# Reshaping a nanobody's loops against CutA

The starting design, a 118-residue nanobody, had no settled way of sitting on its target, the bacterial divalent-cation tolerance protein CutA. All structures and outcomes here were computed rather than measured, and real binding may differ.

Target sequence: MSHSTRMLFCTCGDEQEASALAHYLIEEKLAACVNIIPKVQSVYEWNGKVESDTELLLIIKTSKLKLQSLKDAIKQKHSYDSPELISFKIDDGLPEYLSWIEAQTK

Starting nanobody: QVQLVESGGGLVQPGGSLRLSCAASGFTFSDHAMTWVRQAPGKGPEWIAVITKGGWEYRTDSTKGRFTISRDNAKNTLYLQMTSLKPEDTALYYCAKGLGRRNEFPYRGPGTQVTVSS

Folding the sequences together gives this model.
């Protein structure tokens, strides 16, 4: 019943880019599912000042097996030089869904 | 220091074509996404196309696929092929290093003027 599934957050500044990244990850079997959340407000410090932008958030479901390849693909295909891409272990879930994530990312 | 120099602008009739070039120096060109931006009189800057270091292209809807961005990493050069030009494409066109979160272009060239008029 143990699974090695991962969830990642990645942000994009452009709707076309978010869609292109999501489709690429699925087509190359680097992810099983990607949710795209529009109109995320990003607040951060930049050059000594607090800034605010509107971006899109990708929630990416994948397996540990594909994690490094997924990170490499995002690094190469993202328009930002230093994109946000952070990973979380999926602690638990519906077993059939977690197995599906692993099956889709073989 | 980052240097970007655009060329290829000019006066063209509606329906015409132009190819813009951007010569880059002072940084490792192949390690960065590159962007074409335009600024029409009395308007703010509008990014129109970006090409990633891996060669993926993203384009704004406003050009409706009439513009194609490309890069030649061996020559440190960025290109914009423009076709079916319209009067509303009249603007200063400049290239920029990267496409940041704030739609700001601190590492840009001086631009090349494109004027589309009968």

Numbering is sequential along each chain, not by an antibody scheme. Each round applied its swaps to the best design so far, the incumbent.

## The CDR2 loop

Round 1 made G54R at a CDR2 glycine with no assignable partners. The swap reduced predicted binding relative to the incumbent. The nanobody still had no reliable placement, so contacts offered no explanation.

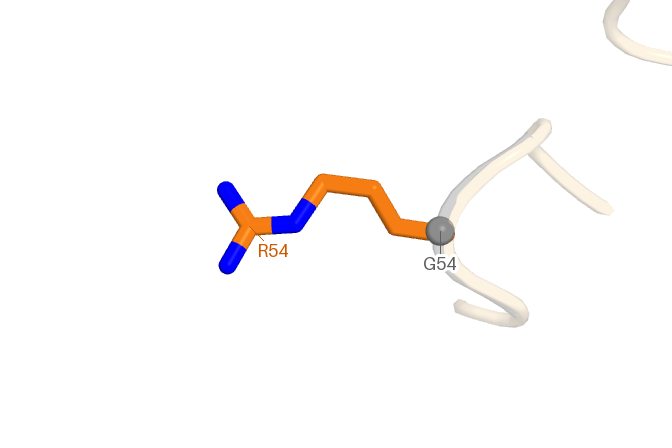
G54R, with the old binder laid onto the new pose, old residue gray and new orange; target residues, blue in close-ups, are too distant to draw here. Each close-up shows one of several predicted models, with close polar atoms joined by dashes; the text counts only contacts that most of the models share.

Round 2 tried W56L at a nearby tryptophan, also without known partners. Modelled binding was impaired. The pose stayed uncertain, leaving the ring's role unclear.

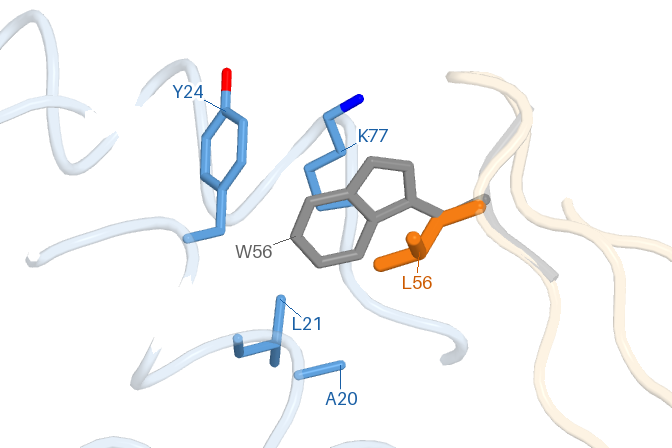
W56L with target Ala20, Leu21, Tyr24 and Lys77.

Round 3 returned to the unplaced glycine with G54L. I'd call it a predicted loser for binding. A hydrophobic side chain settled the pose no more than a charged one had.

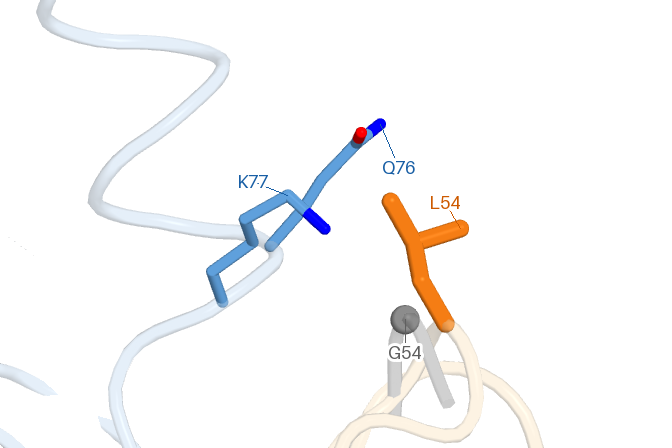
G54L with target Gln76 and Lys77.

Round 4 paired T52D with Y58A, adding an acid and removing a ring at CDR2 positions with undefined contacts. Expected binding was weaker than the incumbent's. With no dependable pose, I could not say why, or which swap was responsible.

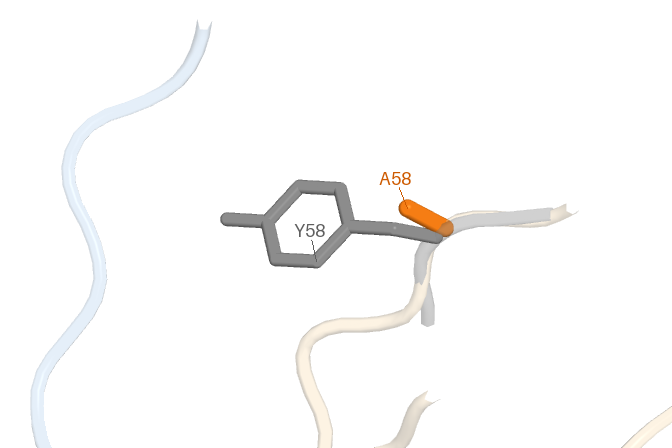
Y58A, with the old binder laid onto the new pose and no target residue near enough to draw.

## CDR3 and CDR2 side by side

Round 5 moved to CDR3 with R102G and N103F, at residues that likewise lacked defined partners. The pair improved predicted binding and was carried forward. The nanobody now had a credible pose, with Phe103 against target Gly13 and Gly102 just brushing target Tyr44, Asp53 and Tyr80. Shedding a long side chain may have let the loop approach, and a ring can lie flat on the backbone a glycine exposes, but neither swap was tested alone.

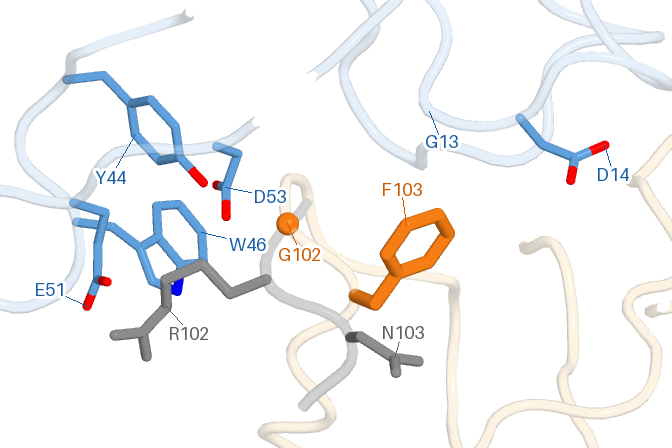
R102G and N103F with target Gly13, Asp14, Tyr44 and Asp53.

Round 6 combined G54F and R59E in CDR2. Gly54 had shared a main-chain hydrogen bond with target Gln76, and the Arg59 backbone had bonded to target Gln16. Modelled binding was severely impaired, and the pose became uncertain. A ring may have crowded the target helix carrying Gln76, though the charge reversal could also have contributed.

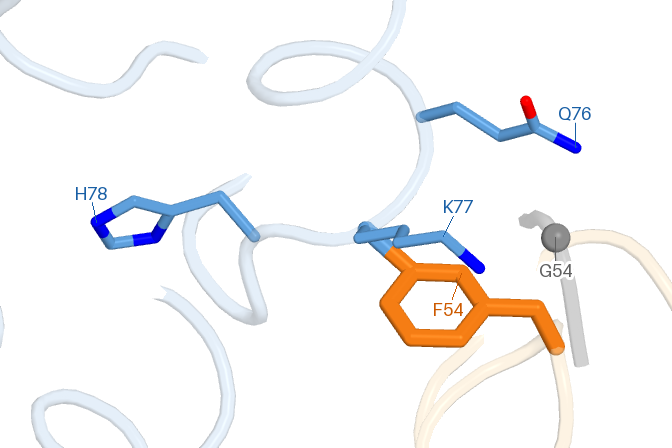
G54F with target Gln76, Lys77 and His78.

Round 7 made K53W, replacing a CDR2 lysine that rested on target Gln76. I'd call this a heavy loser for predicted binding. No reliable pose remained, perhaps because a rigid indole could not fit where a flexible chain had.

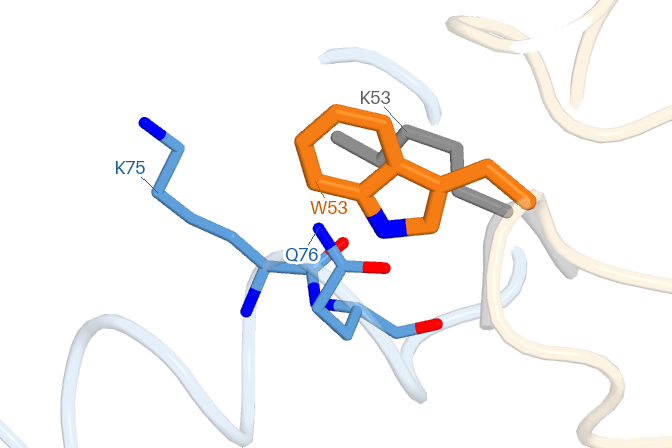
K53W laid onto the earlier design's pose, with target Lys75 and Gln76.

## Along the target's strands and adjoining loop

Round 8 made E104R in CDR3. Glu104 had packed against and hydrogen-bonded to target Trp46, but sat near the like charge of target Glu51. Expected binding was stronger, and the variant became the incumbent. Arg104 kept the Trp46 packing, hydrogen-bonded to target Tyr44 and formed salt bridges with target Glu51 and Asp53. Turning repulsion into attraction at this acidic patch was the likely gain, although contacts in CDR1 and CDR2 also shifted.

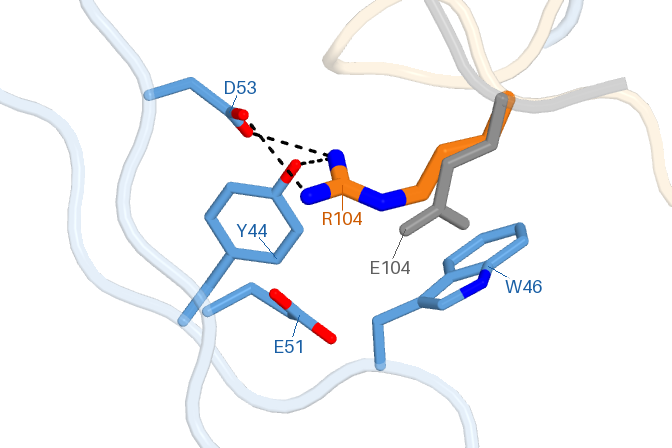
E104R with target Tyr44, Trp46, Glu51 and Asp53.

Round 9 tried G102L at the glycine that grazed target Tyr44, Asp53 and Tyr80. The model indicated impaired binding. Yet the leucine packed against target Tyr44, Asp53 and Glu55, and its backbone bonded to Tyr80. Covering acidic groups with hydrocarbon may have been costly, and binder Lys53 also came near the like charge of target Lys75.

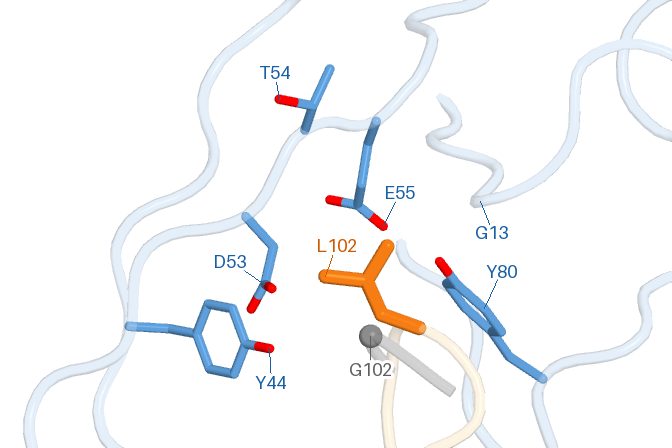
G102L with target Tyr44, Asp53, Glu55 and Tyr80.

Round 10 combined V50I in CDR2 with R104K. Val50 had leaned on target Ser79, while Arg104 bridged target Glu51 and Asp53. I'd call the pair neutral for predicted binding, and the incumbent stayed. Ile50 still met Ser79, and Lys104 kept the arginine's contacts except the Glu51 salt bridge, suggesting that either positive side chain could serve.

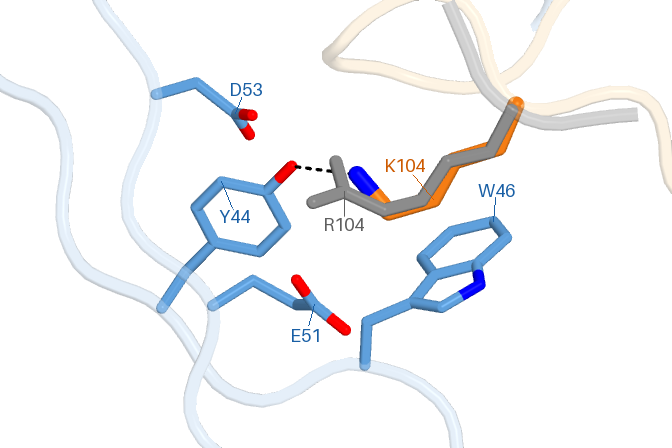
R104K with target Tyr44, Trp46, Glu51 and Asp53.

Round 11 made G98R at a CDR3 glycine that scarcely reached target Asp81. Expected binding was weaker than the incumbent's. Arg98 hydrogen-bonded to target Ser79 and lay against it and Tyr80, while binder Leu99 lost its Ser79 contact. Further contacts appeared elsewhere, so the interface did not readily explain the decline.

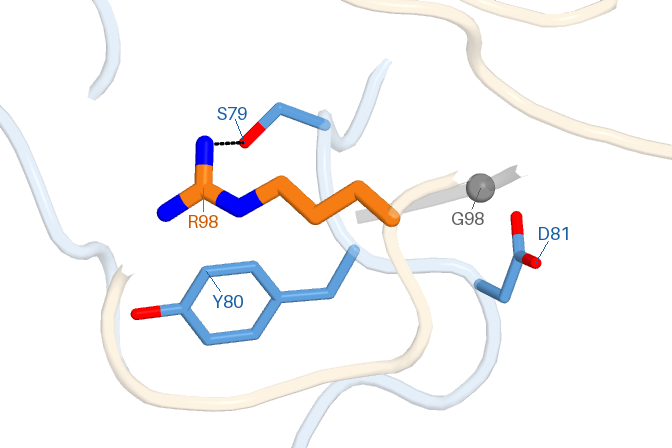
G98R with target Ser79, Tyr80 and Asp81.

Round 12 tried G100Q at another CDR3 glycine, in glancing contact with target Tyr80. The swap did essentially nothing to predicted binding and was not kept. Gln100 reached target Trp46 and hydrogen-bonded to target Asp81, gains that may only have repaid the cost of ordering and desolvating a polar chain.

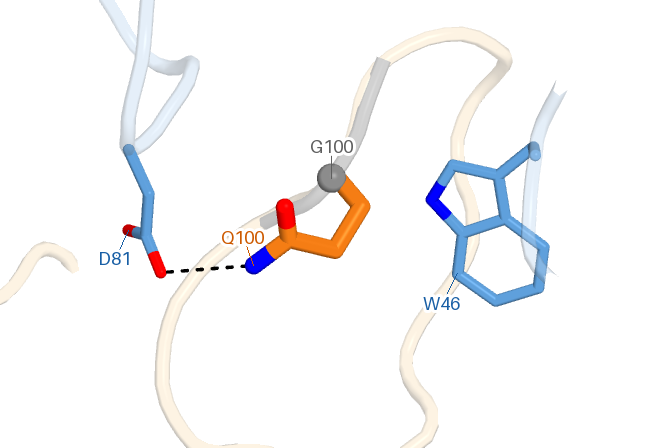
G100Q with target Trp46 and Asp81.

Round 13 repeated K53W on the current incumbent, where the lysine lay against target Lys75. It sharply reduced predicted binding. The pose was lost again, suggesting that Arg104 could not compensate for a bulky ring in this part of CDR2.

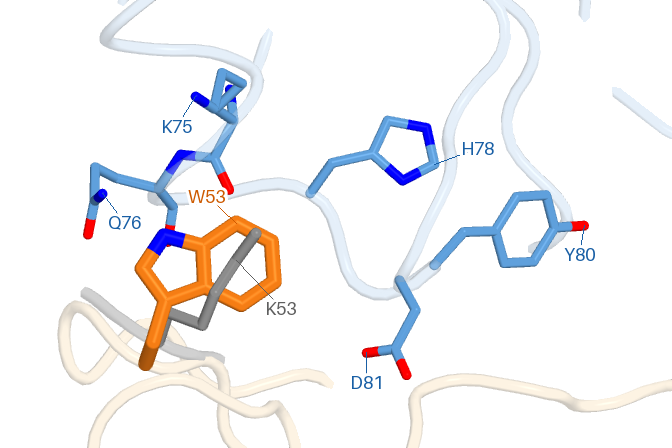
K53W laid onto the earlier design's pose, with target Lys75, Gln76, His78, Tyr80 and Asp81.

Round 14 made R101Y in CDR3. Arg101 had formed salt bridges with target Glu55 and Glu84, hydrogen-bonded to target Ser42 and, through its backbone, Tyr44, and packed against Tyr44 and Tyr80. Modelled binding was impaired. Tyr101 kept only the packing on those target tyrosines, so the arginine's charge and hydrogen bonds probably mattered.

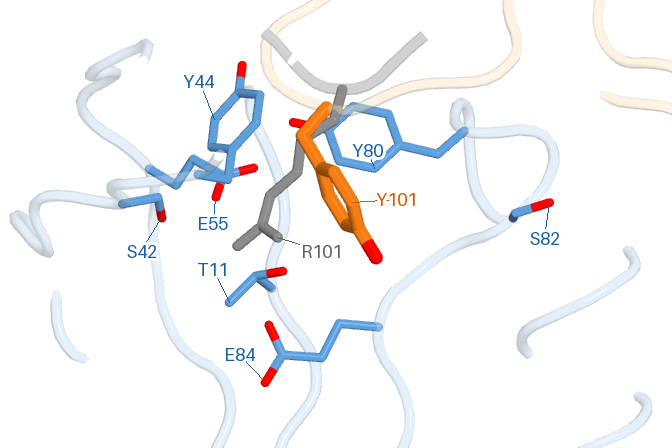
R101Y with target Ser42, Tyr44, Glu55, Tyr80 and Glu84.

## Around the target's aromatic residues and neighbouring helix

Round 15 made L99A in CDR3. Leu99 had rested on target Ser79 and Tyr80 and shared a main-chain hydrogen bond with target Asp81. I'd call it a predicted winner for binding, and it became the incumbent. Ala99 gave up the packing and kept the hydrogen bond. The contacts alone did not explain the gain, though a smaller side chain may have let the loop sit with less strain.

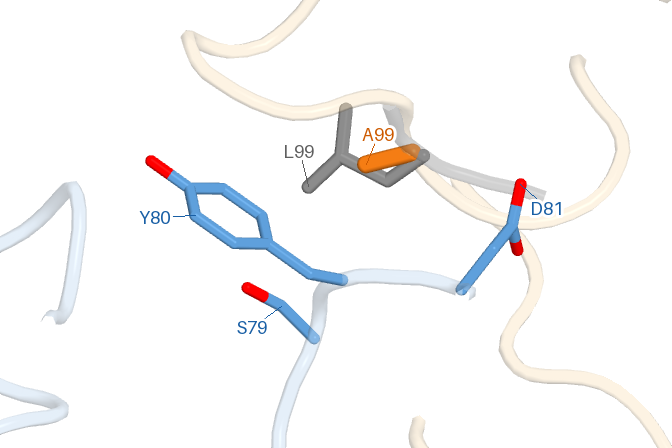
L99A with target Ser79, Tyr80 and Asp81.

Round 16 combined K53I and G102L. Lys53 had touched target Gln76, and the Gly102 backbone by now bonded to target Tyr80. Expected binding was weaker than the incumbent's. Ile53 still met Gln76, while Leu102 traded that bond for packing on target Tyr44, Glu55 and Tyr80. Despite gains elsewhere, the backbone bonds from Ala99 to target Asp81 and from Arg101 to target Tyr44 disappeared. I suspect the leucine, which had already lost alone, but the isoleucine could not be cleared.

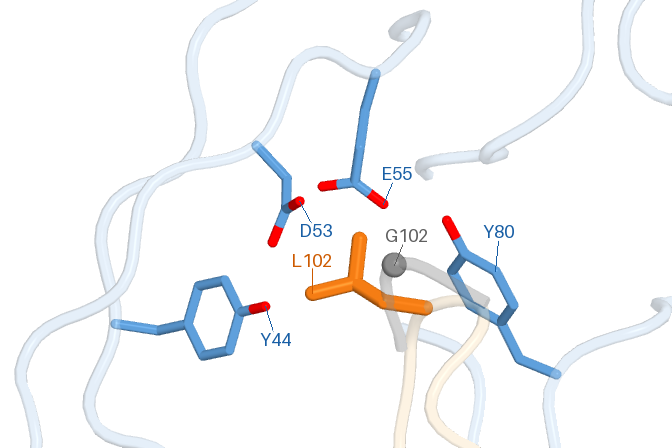
G102L with target Tyr44, Asp53, Glu55 and Tyr80.

Round 17 tried G100F, where the glycine only skimmed target Trp46, Tyr80 and Asp81. The swap improved predicted binding and was carried forward. Phe100 settled against target Tyr44 and Trp46. Binder His32 also gained a hydrogen bond to target Asp81, while Ala99 and Arg104 gained packing on target Tyr80 and Tyr44, respectively. A rigid, nonpolar ring probably suited this aromatic surface better than glutamine had.

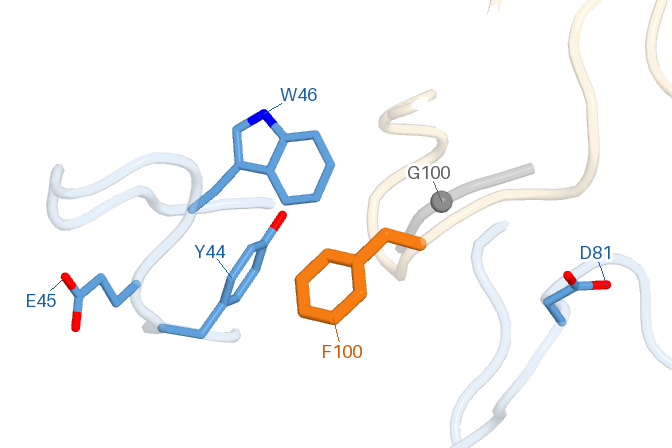
G100F with target Tyr44, Glu45, Trp46 and Asp81.

Round 18 made G54N at the CDR2 glycine whose main chain bonded to that of target Gln76. Modelled binding was badly impaired, and no trustworthy pose remained. Every variant with a side chain here had lost, suggesting that the turn needed glycine's small size or backbone freedom.

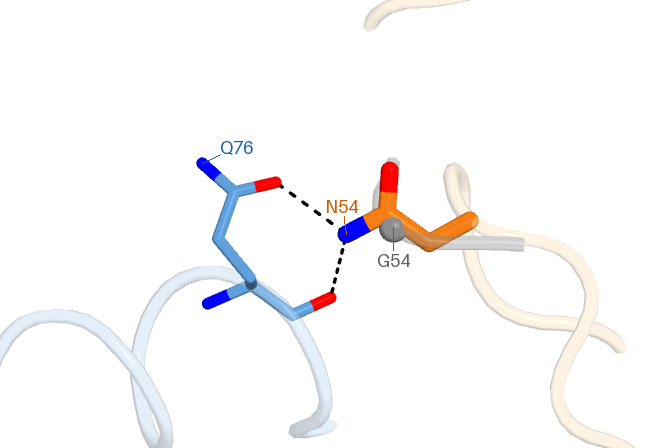
G54N with target Gln76.

Round 19 made P106A at a CDR3 proline lying against target Trp46. I'd call it neutral for predicted binding, so the incumbent stayed. Ala106 hardly reached Trp46, and binder Phe103 lost its packing on target Asp14, implying that these contacts were peripheral.

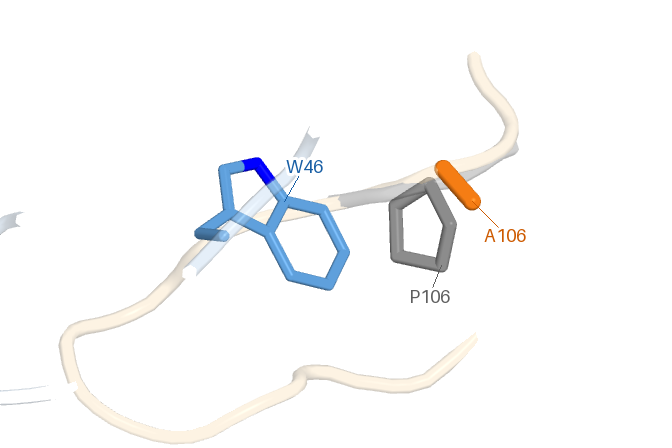
P106A with target Trp46.

## The whole interface

The best design was the incumbent from round 17, carrying L99A, G100F, R102G, N103F and E104R. Its predicted binding was far better than the start's, and its interface was confidently modelled.

Final nanobody: QVQLVESGGGLVQPGGSLRLSCAASGFTFSDHAMTWVRQAPGKGPEWIAVITKGGWEYRTDSTKGRFTISRDNAKNTLYLQMTSLKPEDTALYYCAKGAFRGFRFPYRGPGTQVTVSS

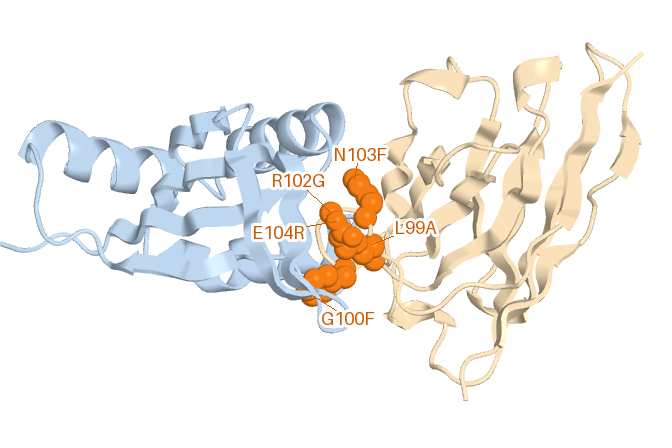
The final complex, target pale blue and binder pale orange, with side chains that differ from the start as orange spheres.

The predictions favored a CDR3 that answered CutA's acids with positive charge and its flat surfaces with rings. That meant Arg101 for target Glu55 and Glu84, and Arg104, or perhaps lysine, for target Glu51 and Asp53. Phe100 suited target Tyr44 and Trp46, while Phe103, never tested alone, covered target Gly13, Asp14 and Tyr80. Around these, small residues were preferred: Gly98, Ala99 and Gly102, the last two bonding through their backbones to target Asp81 and Tyr80.

In CDR2 the predictions favored keeping Lys53 and Gly54 against target Gln76, and Trp56 on the helical patch of target Ala20, Leu21, Tyr24 and Lys77. They argued against any side chain at binder position 54, tryptophan at 53, an acid at 104, tyrosine in place of Arg101, and bulk at 98, 99 or 102, even where that bulk added contacts.